Designing a minibinder for a Streptomyces primase/polymerase domain protein

Target sequence: MTVSWAPRWMCSYSPEVRTVPAGRWWNAVRVPVALGAPALTALGDATGAVIKDGFGGIMYWLVPPGDGADWRMAGVQVLGAGCHVAVPPLRRTSGPGLYWRVPLSHDRYWTDTARLGAALTSAAQFPAPL

Starting binder sequence: MKYRLVFADGFATITFPKASPKTKAKLTAITAKGIKLKYAIDLDEKVRKITIALPFNVKSVSLRVTDADGKTRKATVGNGKEATLEEE

Predicted structure:
Amino acid sequence: MTVSWAPRWMCSYSPEVRTVPAGRWWNAVRVPVALGAPALTALGDATGAVIKDGFGGIMYWLVPPGDGADWRMAGVQVLGAGCHVAVPPLRRTSGPGLYWRVPLSHDRYWTDTARLGAALTSAAQFPAPL
Amino acid sequence: MKYRLVFADGFATITFPKASPKTKAKLTAITAKGIKLKYAIDLDEKVRKITIALPFNVKSVSLRVTDADGKTRKATVGNGKEATLEEE
């Protein structure tokens, strides 16, 4: 069973960073790296795709559309309808700047929203010393 | 009839007249440390407003639009400001 590694609504054939509308096909969970890095470690192999902005100090998780909209976690923004999110080219998997910290895969680009919420909550209560 | 750029609260908002598929738009976000983050913006003729989420350390944004005739318009705004794009 072979499918495209990237959904068409996320595809960038340009070498440039492009804007992608959130809300219709996905929501973006935006967090500061100080929260996102420990959350990524907690998720381990359970994580889906993750965009990191090394210059901006933020990370984005991909979740299903509509998900996370009712979250009330400090430092966590859920970007949905009405927003566009900067997305790096599919082949950009290292910094500096904006890149796929965890690339899209043909079987998984979502992170389970409940698991992501738990990982972020845990990271906020137990911040790792840097 | 005119392109406008607003930057406030971590969002760049672009309002544009009827665009064609040949119109090209690029946004440059400038961080507090002077780093330039460049985004290509896809326009289509049915969209009149786009809001783009930017990192909170962005202090100003610049938008350049080249229309189908090759004419280029630009504006640069700091946080809390807005401007109409002017022909270069």
């Amino acid at each position: 069973m072979t499918v495209s590694w990237a959904p068409r609504w996320m595809c960038s054939y340009s070498p440039e960073v492009r804007t992608v509308p959130a809300g219709r096909w996905w929501n973006a969970v935006r967090v500061p790296v100080a929260l996102g890095a420990p959350a990524l470690t907690a998720l381990g192999d359970a994580t889906g795709a993750v965009i990191k902005d090394g210059f901006g100090g933020i990370m984005y998780w991909l979740v299903p559309p509509g998900d996370g909209a009712d979250w009330r976690m400090a430092g966590v923004q859920v970007l949905g309808a009405g927003c566009h999110v900067a997305v790096p080219p599919l082949r950009r998997t290292s910094g500096p700047g904006l890149y796929w910290r965890v690339p899209l895969s043909h079987d998984r680009y979502w992170t389970d929203t409940a698991r992501l919420g738990a990982a972020l909550t845990s990271a906020a209560q137990f911040p790792a010393p840097l | 009839m005119k392109y406008r750029l607003v930057f406030a609260d971590g969002f760049a908002t672009i309002t544009f007249p009827k665009a064609s598929p040949k119109t090209k738009a690029k946004l440059t976000a400038i961080t507090a440390k002077g780093i330039k983050l460049k985004y290509a913006i896809d326009l289509d003729e049915k969209v009149r407003k786009i809001t783009i989420a930017l990192p909170f350390n962005v202090k100003s944004v610049s938008l350049r639009v080249t229309d189908a005739d090759g004419k280029t318009r630009k504006a640069t705004v700091g946080n809390g400001k807005e401007a109409t794009l002017e022909e270069e």

The target is a DNA primase/polymerase bifunctional N-terminal domain-containing protein from Streptomyces. The 88-residue binder pairs its fourth strand with the backbone of target Val17 and Thr19, and its fifth with that of target His84. The following binder loop lies against target Arg30, Phe55, Gly56 and Ile58.

The structures are models, so every effect on binding is computed rather than measured. Each step changes the reference, the best binder so far, initially the starting design.

Step 1. Binder Leu37 rests on target Phe55, Ala40 touches target Glu16 and Arg18, and Thr51 pairs with target His84. What do L37Q, A40L and T51N do?

Prediction: This variant is expected to be a stronger binder and becomes the reference. Gln37 keeps the packing and hydrogen-bonds to target Asp53, the strand pairing persists, and binder Ala53 now meets target Leu79. The amide may help, but no change is isolated.

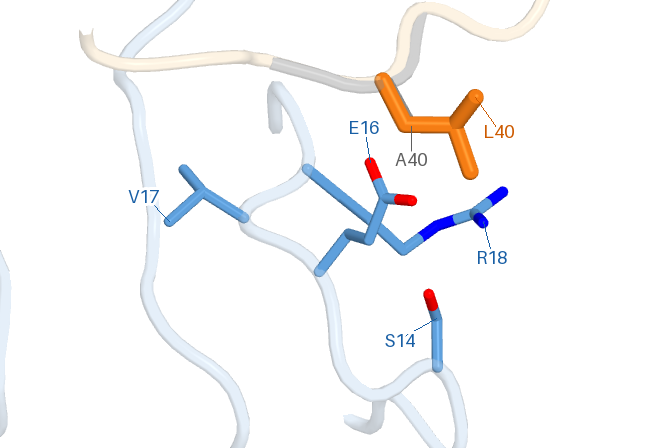
A40L near target Glu16, Val17 and Arg18, with the old side chain gray, the new one orange and target residues blue. Here and below, any dashes link polar atoms that lie close in one sampled model; only those that persist from model to model count as bonds in the text.

Step 2. Binder Pro55, in the loop, sits against target Gly56 and Ile58. What follows from P55Y?

Prediction: A much weaker binder is expected, with no reliable bound arrangement. Proline's compact ring probably fits this spot and stiffens the loop in a way tyrosine cannot.

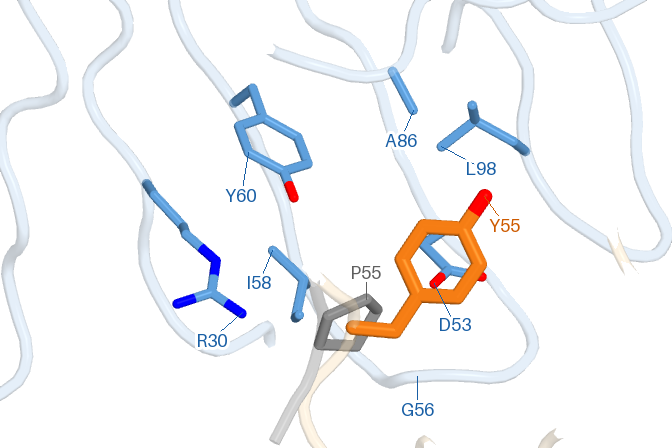
P55Y near target Gly56 and Ile58.

Step 3. Binder Lys38 grazes target Val17, Leu40 packs against target Arg18, Asn51 pairs with target His84, and Asn57 hydrogen-bonds to the backbone of target Phe55. How do K38V, L40S, N51T and N57H fare?

Prediction: The variant is expected to bind much more weakly and cannot be placed with confidence. Losing the Asn57 bond is one possible cause.

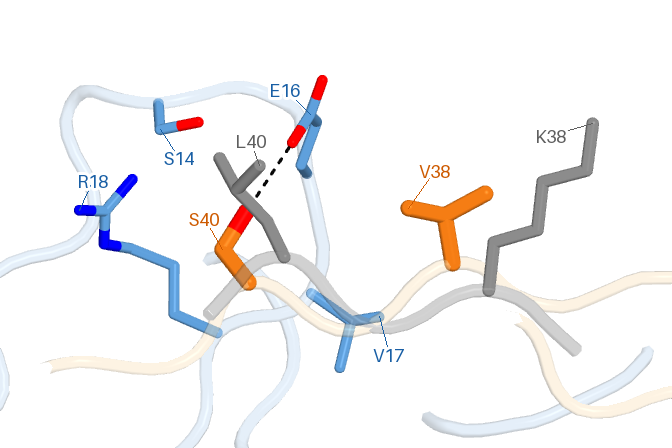
L40S and K38V near target Val17 and Arg18.

Step 4. Besides that bond, binder Asn57 touches target Gly56. What about N57M alone?

Prediction: Expect a much weaker binder. Methionine only brushes the target, binder Pro55 shifts from target Gly56 and Ile58 to target Asp53, and binder Ala53 leaves target Leu79. The short amide seems to anchor the loop.

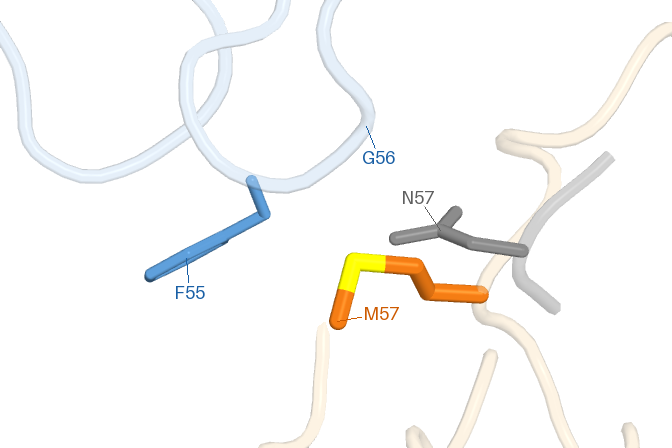
N57M near target Phe55 and Gly56.

Step 5. Binder Lys26, on the third strand, forms a salt bridge with target Glu16, while Pro55 and Asn57 make the loop contacts above. What do K26E, P55K and N57H bring?

Prediction: Binding is expected to be far weaker, and no dependable complex emerges. Glu26 could repel target Glu16, though either loop change might suffice.

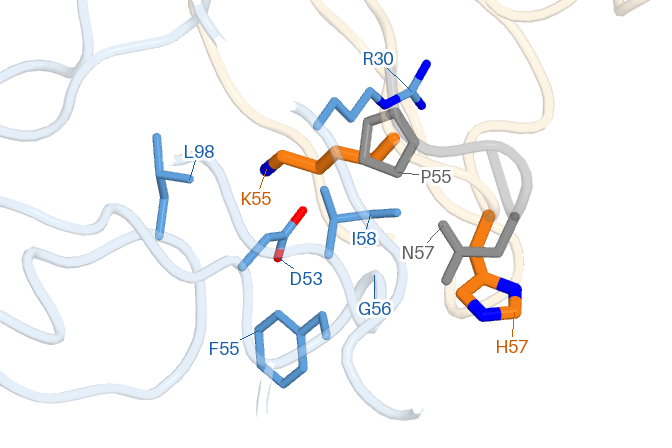
P55K and N57H near target Phe55, Gly56 and Ile58.

Step 6. Binder Ala12 has no steady target contact, while Ile50 and the Asn51 backbone engage target His84. What happens with A12V, I50A and N51T?

Prediction: This is expected to be a weaker binder. The pairing survives, but Ala50 hardly reaches the histidine and binder Phe11 loses target Cys83. Reduced nonpolar packing may be responsible.

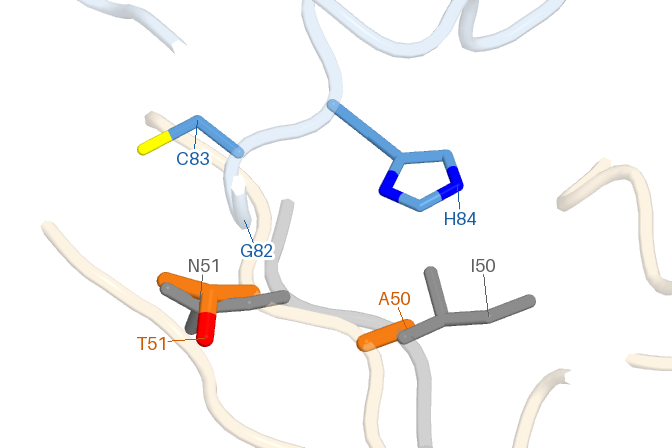
N51T and I50A near target Cys83 and His84.

Step 7. Binder Gln37 bonds to target Asp53, Tyr39 covers target Val17 and Ala86, Asp42 pairs with target Arg18, and Ala53 touches target Leu79. How do Q37N, Y39L, D42E and A53Y perform?

Prediction: A far weaker binder is expected, with uncertain placement. Tyr53 may crowd the paired strands, but the changes cannot be separated.

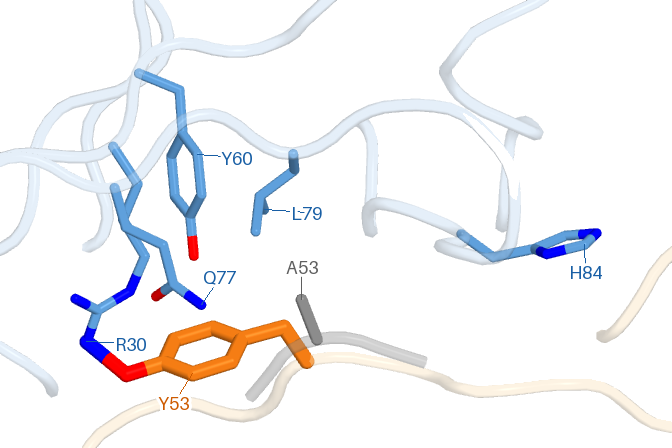
A53Y near target Leu79 and His84.

Step 8. Binder Phe11, on the second strand, packs against target Leu79 and Cys83, Asp42 binds target Arg18, and Pro55 touches target Gly56 and Ile58. What comes of F11W, D42V and P55K?

Prediction: Expected binding falls sharply, and the model finds no convincing fit. Losing the proline could explain this, though the larger ring and missing charge may contribute.

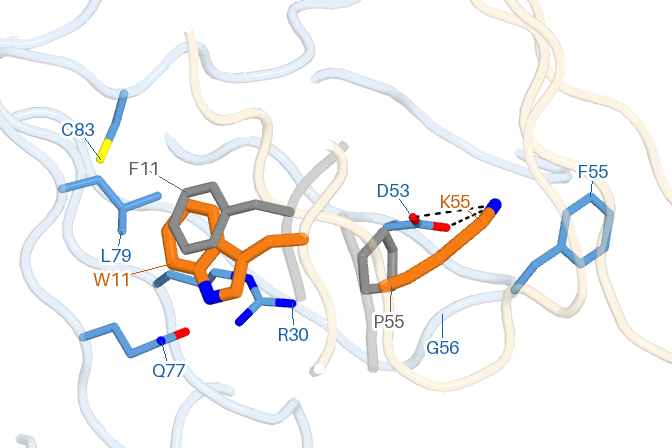
P55K and F11W near target Gly56, Leu79 and Cys83.

Step 9. Binder Asp42, on the fourth strand, makes a salt bridge with target Arg18. What does D42E do alone?

Prediction: It is expected to give a stronger binder and is carried forward. The bridge remains, so the contacts do not explain the gain, though glutamate's extra reach may ease the geometry.

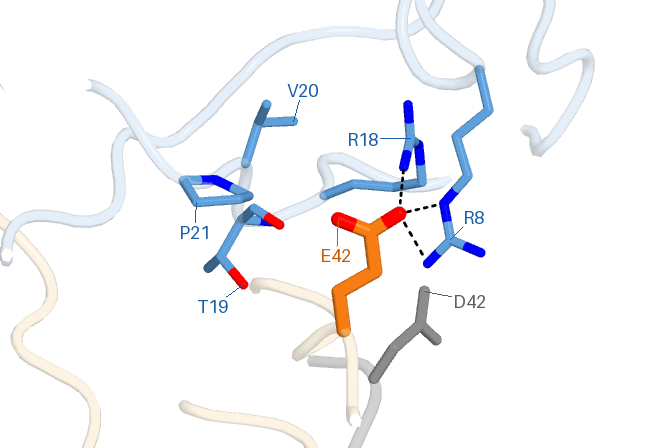
D42E near target Arg18.

Step 10. Binder Tyr39 touches target Val17, Thr19 and Ala86, and Ile52 also meets that threonine, while Asn51 and Ala53 pair with target His84. What about Y39F, N51D, I52R and A53G?

Prediction: The result is expected to be a much weaker binder, lacking a trustworthy bound position. New charges and a flexible glycine may unsettle the fifth strand.

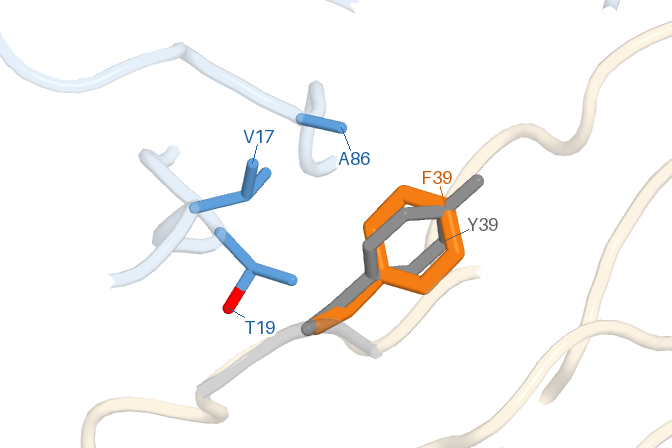
Y39F, overlaid on the reference pose, near target Val17, Thr19 and Ala86.

Step 11. Binder Gln37 rests on target Phe55, Lys38 skims target Val17, Glu42 pairs with target Arg18, and the Leu54 backbone bonds to target Arg30. How do Q37H, K38R, E42L and L54I fare?

Prediction: Weaker binding is expected. Leu42 offers only packing, Ile54 scarcely meets target Arg30, and binder Phe11 replaces Ala53 against target Leu79. The lost polar contacts plausibly matter.

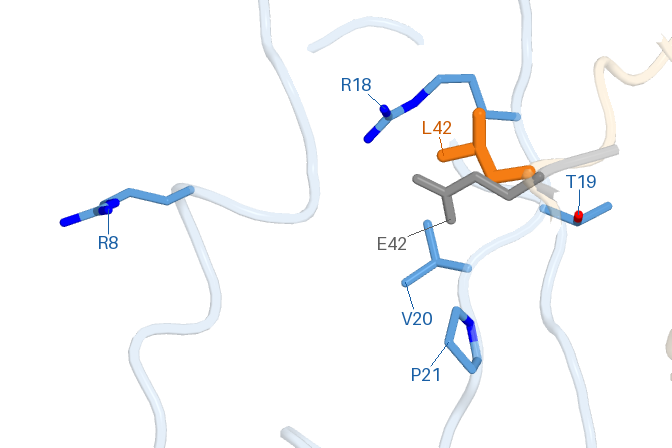
E42L near target Arg18.

Step 12. Binder Ala53 touches target Leu79 while pairing with target His84. What is the effect of A53L?

Prediction: A much weaker binder is expected, without a credible docked structure. There is probably little room here, which would also fit the tyrosine in step 7.

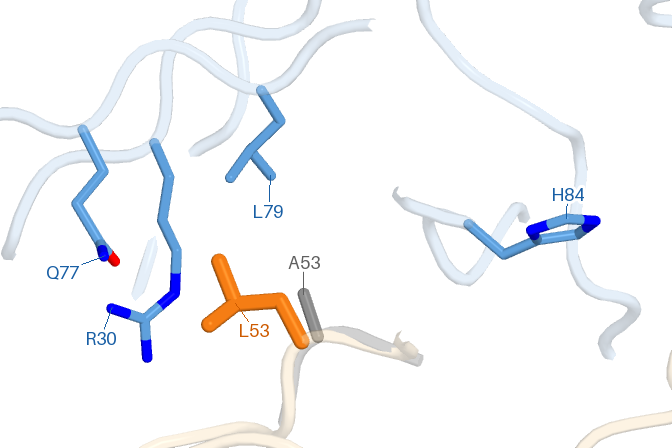
A53L near target Leu79 and His84.

Step 13. Binder Leu54 begins the loop, its backbone bonded to target Arg30. What does L54K do?

Prediction: This variant is expected to bind far more weakly. The bond persists, but binder Gln37 loses target Phe55, and binder Pro55 trades target Ile58 for target Asp53. A positive charge near the arginine may displace the loop.

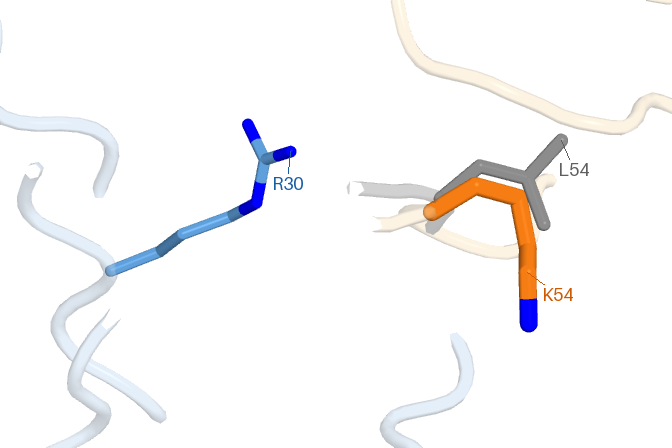
L54K near target Arg30.

Step 14. Binder Lys26 pairs with target Glu16, Lys38 grazes target Val17, Ile41 brushes target Thr19, and Ile52 packs against it. What follows from K26R, K38T, I41S and I52T?

Prediction: A stronger binder is expected, and it becomes the reference. Arg26 keeps the bridge, Thr52 keeps the packing, and Ser41 hydrogen-bonds to target Thr19. Binder Gln37 and Asn51 add bonds to target Leu98 and His84 respectively, while Leu40 leaves target Arg18. Small hydroxyl groups may suit the target threonine, but credit cannot be assigned.

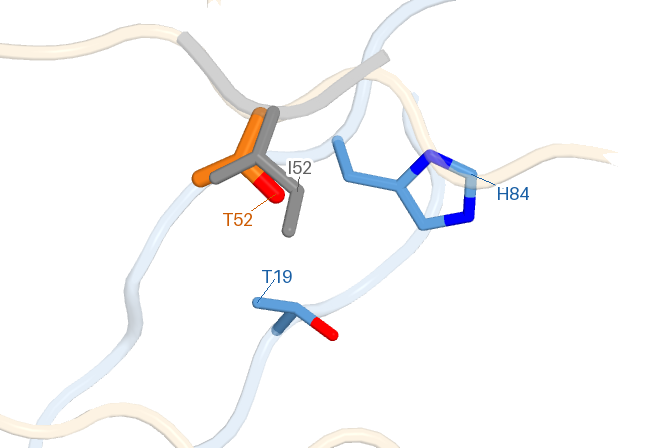
I52T near target Thr19 and His84.

Step 15. Binder Arg26 pairs with target Glu16, Gln37 bonds to target Asp53 and the Leu98 backbone, and Phe56 lies on target Arg30. What do R26Y, Q37F and F56P bring?

Prediction: Expect a weaker binder. The salt bridge and glutamine bonds disappear, probably at a cost, though Phe37 still touches target Phe55. Binder Pro56 meets target Ile58 as Pro55 loses its packing.

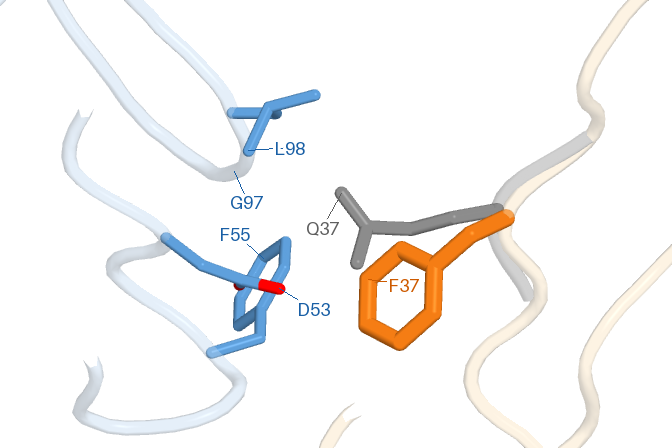
Q37F near target Asp53, Phe55 and Leu98.

Step 16. Binder Phe56 packs against target Arg30. What happens with F56Q alone?

Prediction: Expected binding is about the same, and the reference stays. Gln56 makes no lasting target contact, suggesting the ring contributes little.

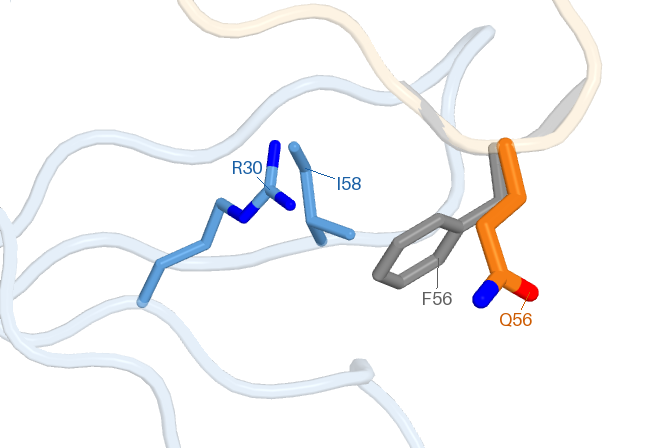
F56Q near target Arg30 and Ile58.

Step 17. Binder Ala53 lies against target Leu79, its backbone bonded to target His84. How does A53P fare?

Prediction: It is expected to be a weaker binder. Proline keeps the packing but lacks a backbone NH, which likely explains the lost pairing. Binder Thr52 gains a bond to target His84, but Asn51 loses bonds to target Gly82 and His84, and Phe11 leaves target Cys83.

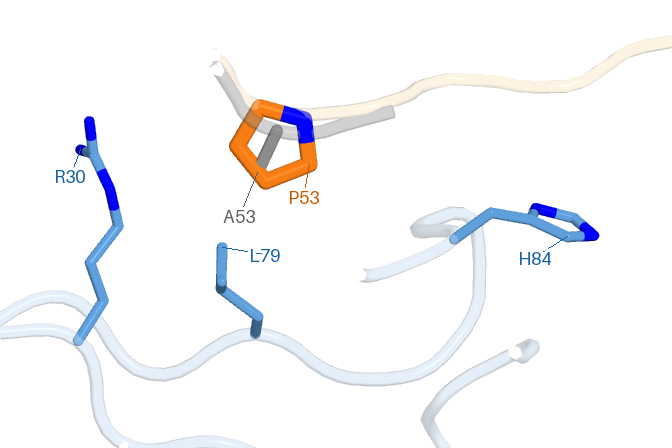
A53P near target Leu79 and His84.

Step 18. Binder Thr38 and Glu42 now only brush target Val17 and Arg18 respectively, Asn51 bonds to target Gly82 and His84, and Pro55 touches target Gly56 and Ile58. What about T38L, E42Y, N51H and P55R?

Prediction: Far weaker binding is expected, and the complex is poorly defined. Proline loss is again a suspect, alongside loss of the Asn51 amide.

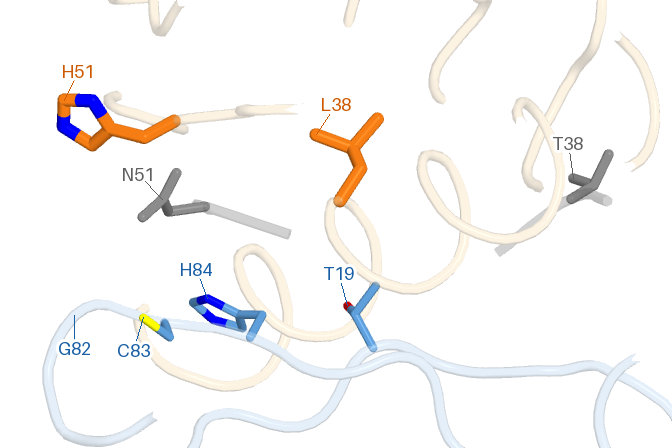
N51H and T38L, overlaid on the reference pose, near target Thr19, Gly82 and His84.

The best design comes from step 14 and carries K26R, L37Q, K38T, A40L, I41S, D42E, T51N and I52T. It is expected to be a much stronger binder than the start, with a confidently modelled interface.

Final binder sequence: MKYRLVFADGFATITFPKASPKTKARLTAITAKGIKQTYLSELDEKVRKINTALPFNVKSVSLRVTDADGKTRKATVGNGKEATLEEE

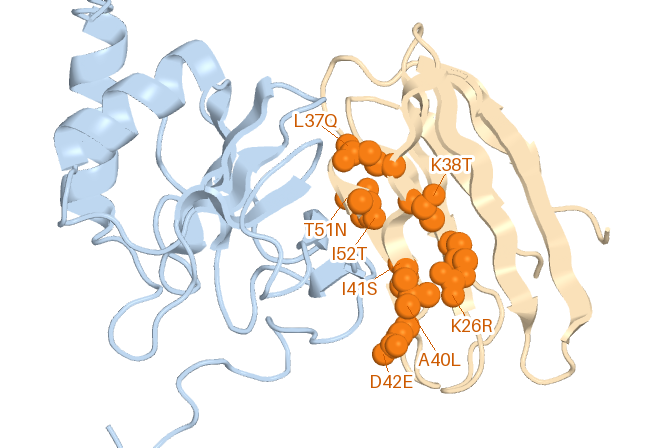
The final complex, with the target pale blue, the binder pale orange and side chains that differ from the start as orange spheres.

The predictions favor a binder that keeps its strand pairing, through position 40 with target Val17 and Thr19, and through positions 51 and 53 with target His84. Binder position 53 suits alanine, small and able to donate a backbone hydrogen bond. In the binder loop, Leu54, Pro55 and Asn57 are best kept, whereas position 56 tolerates glutamine.

Around this core, the models favor glutamate over aspartate at binder position 42, although its contact with target Arg18 ends up faint. Evidence from combined changes also supports a positive residue at binder position 26, amides at 37 and 51, small hydroxyl side chains at 41 and 52, and packing from Phe11, Tyr39 and Ile50. The predictions argue against bulk or proline at binder position 53, lysine at 54, and replacing the loop's proline or asparagine.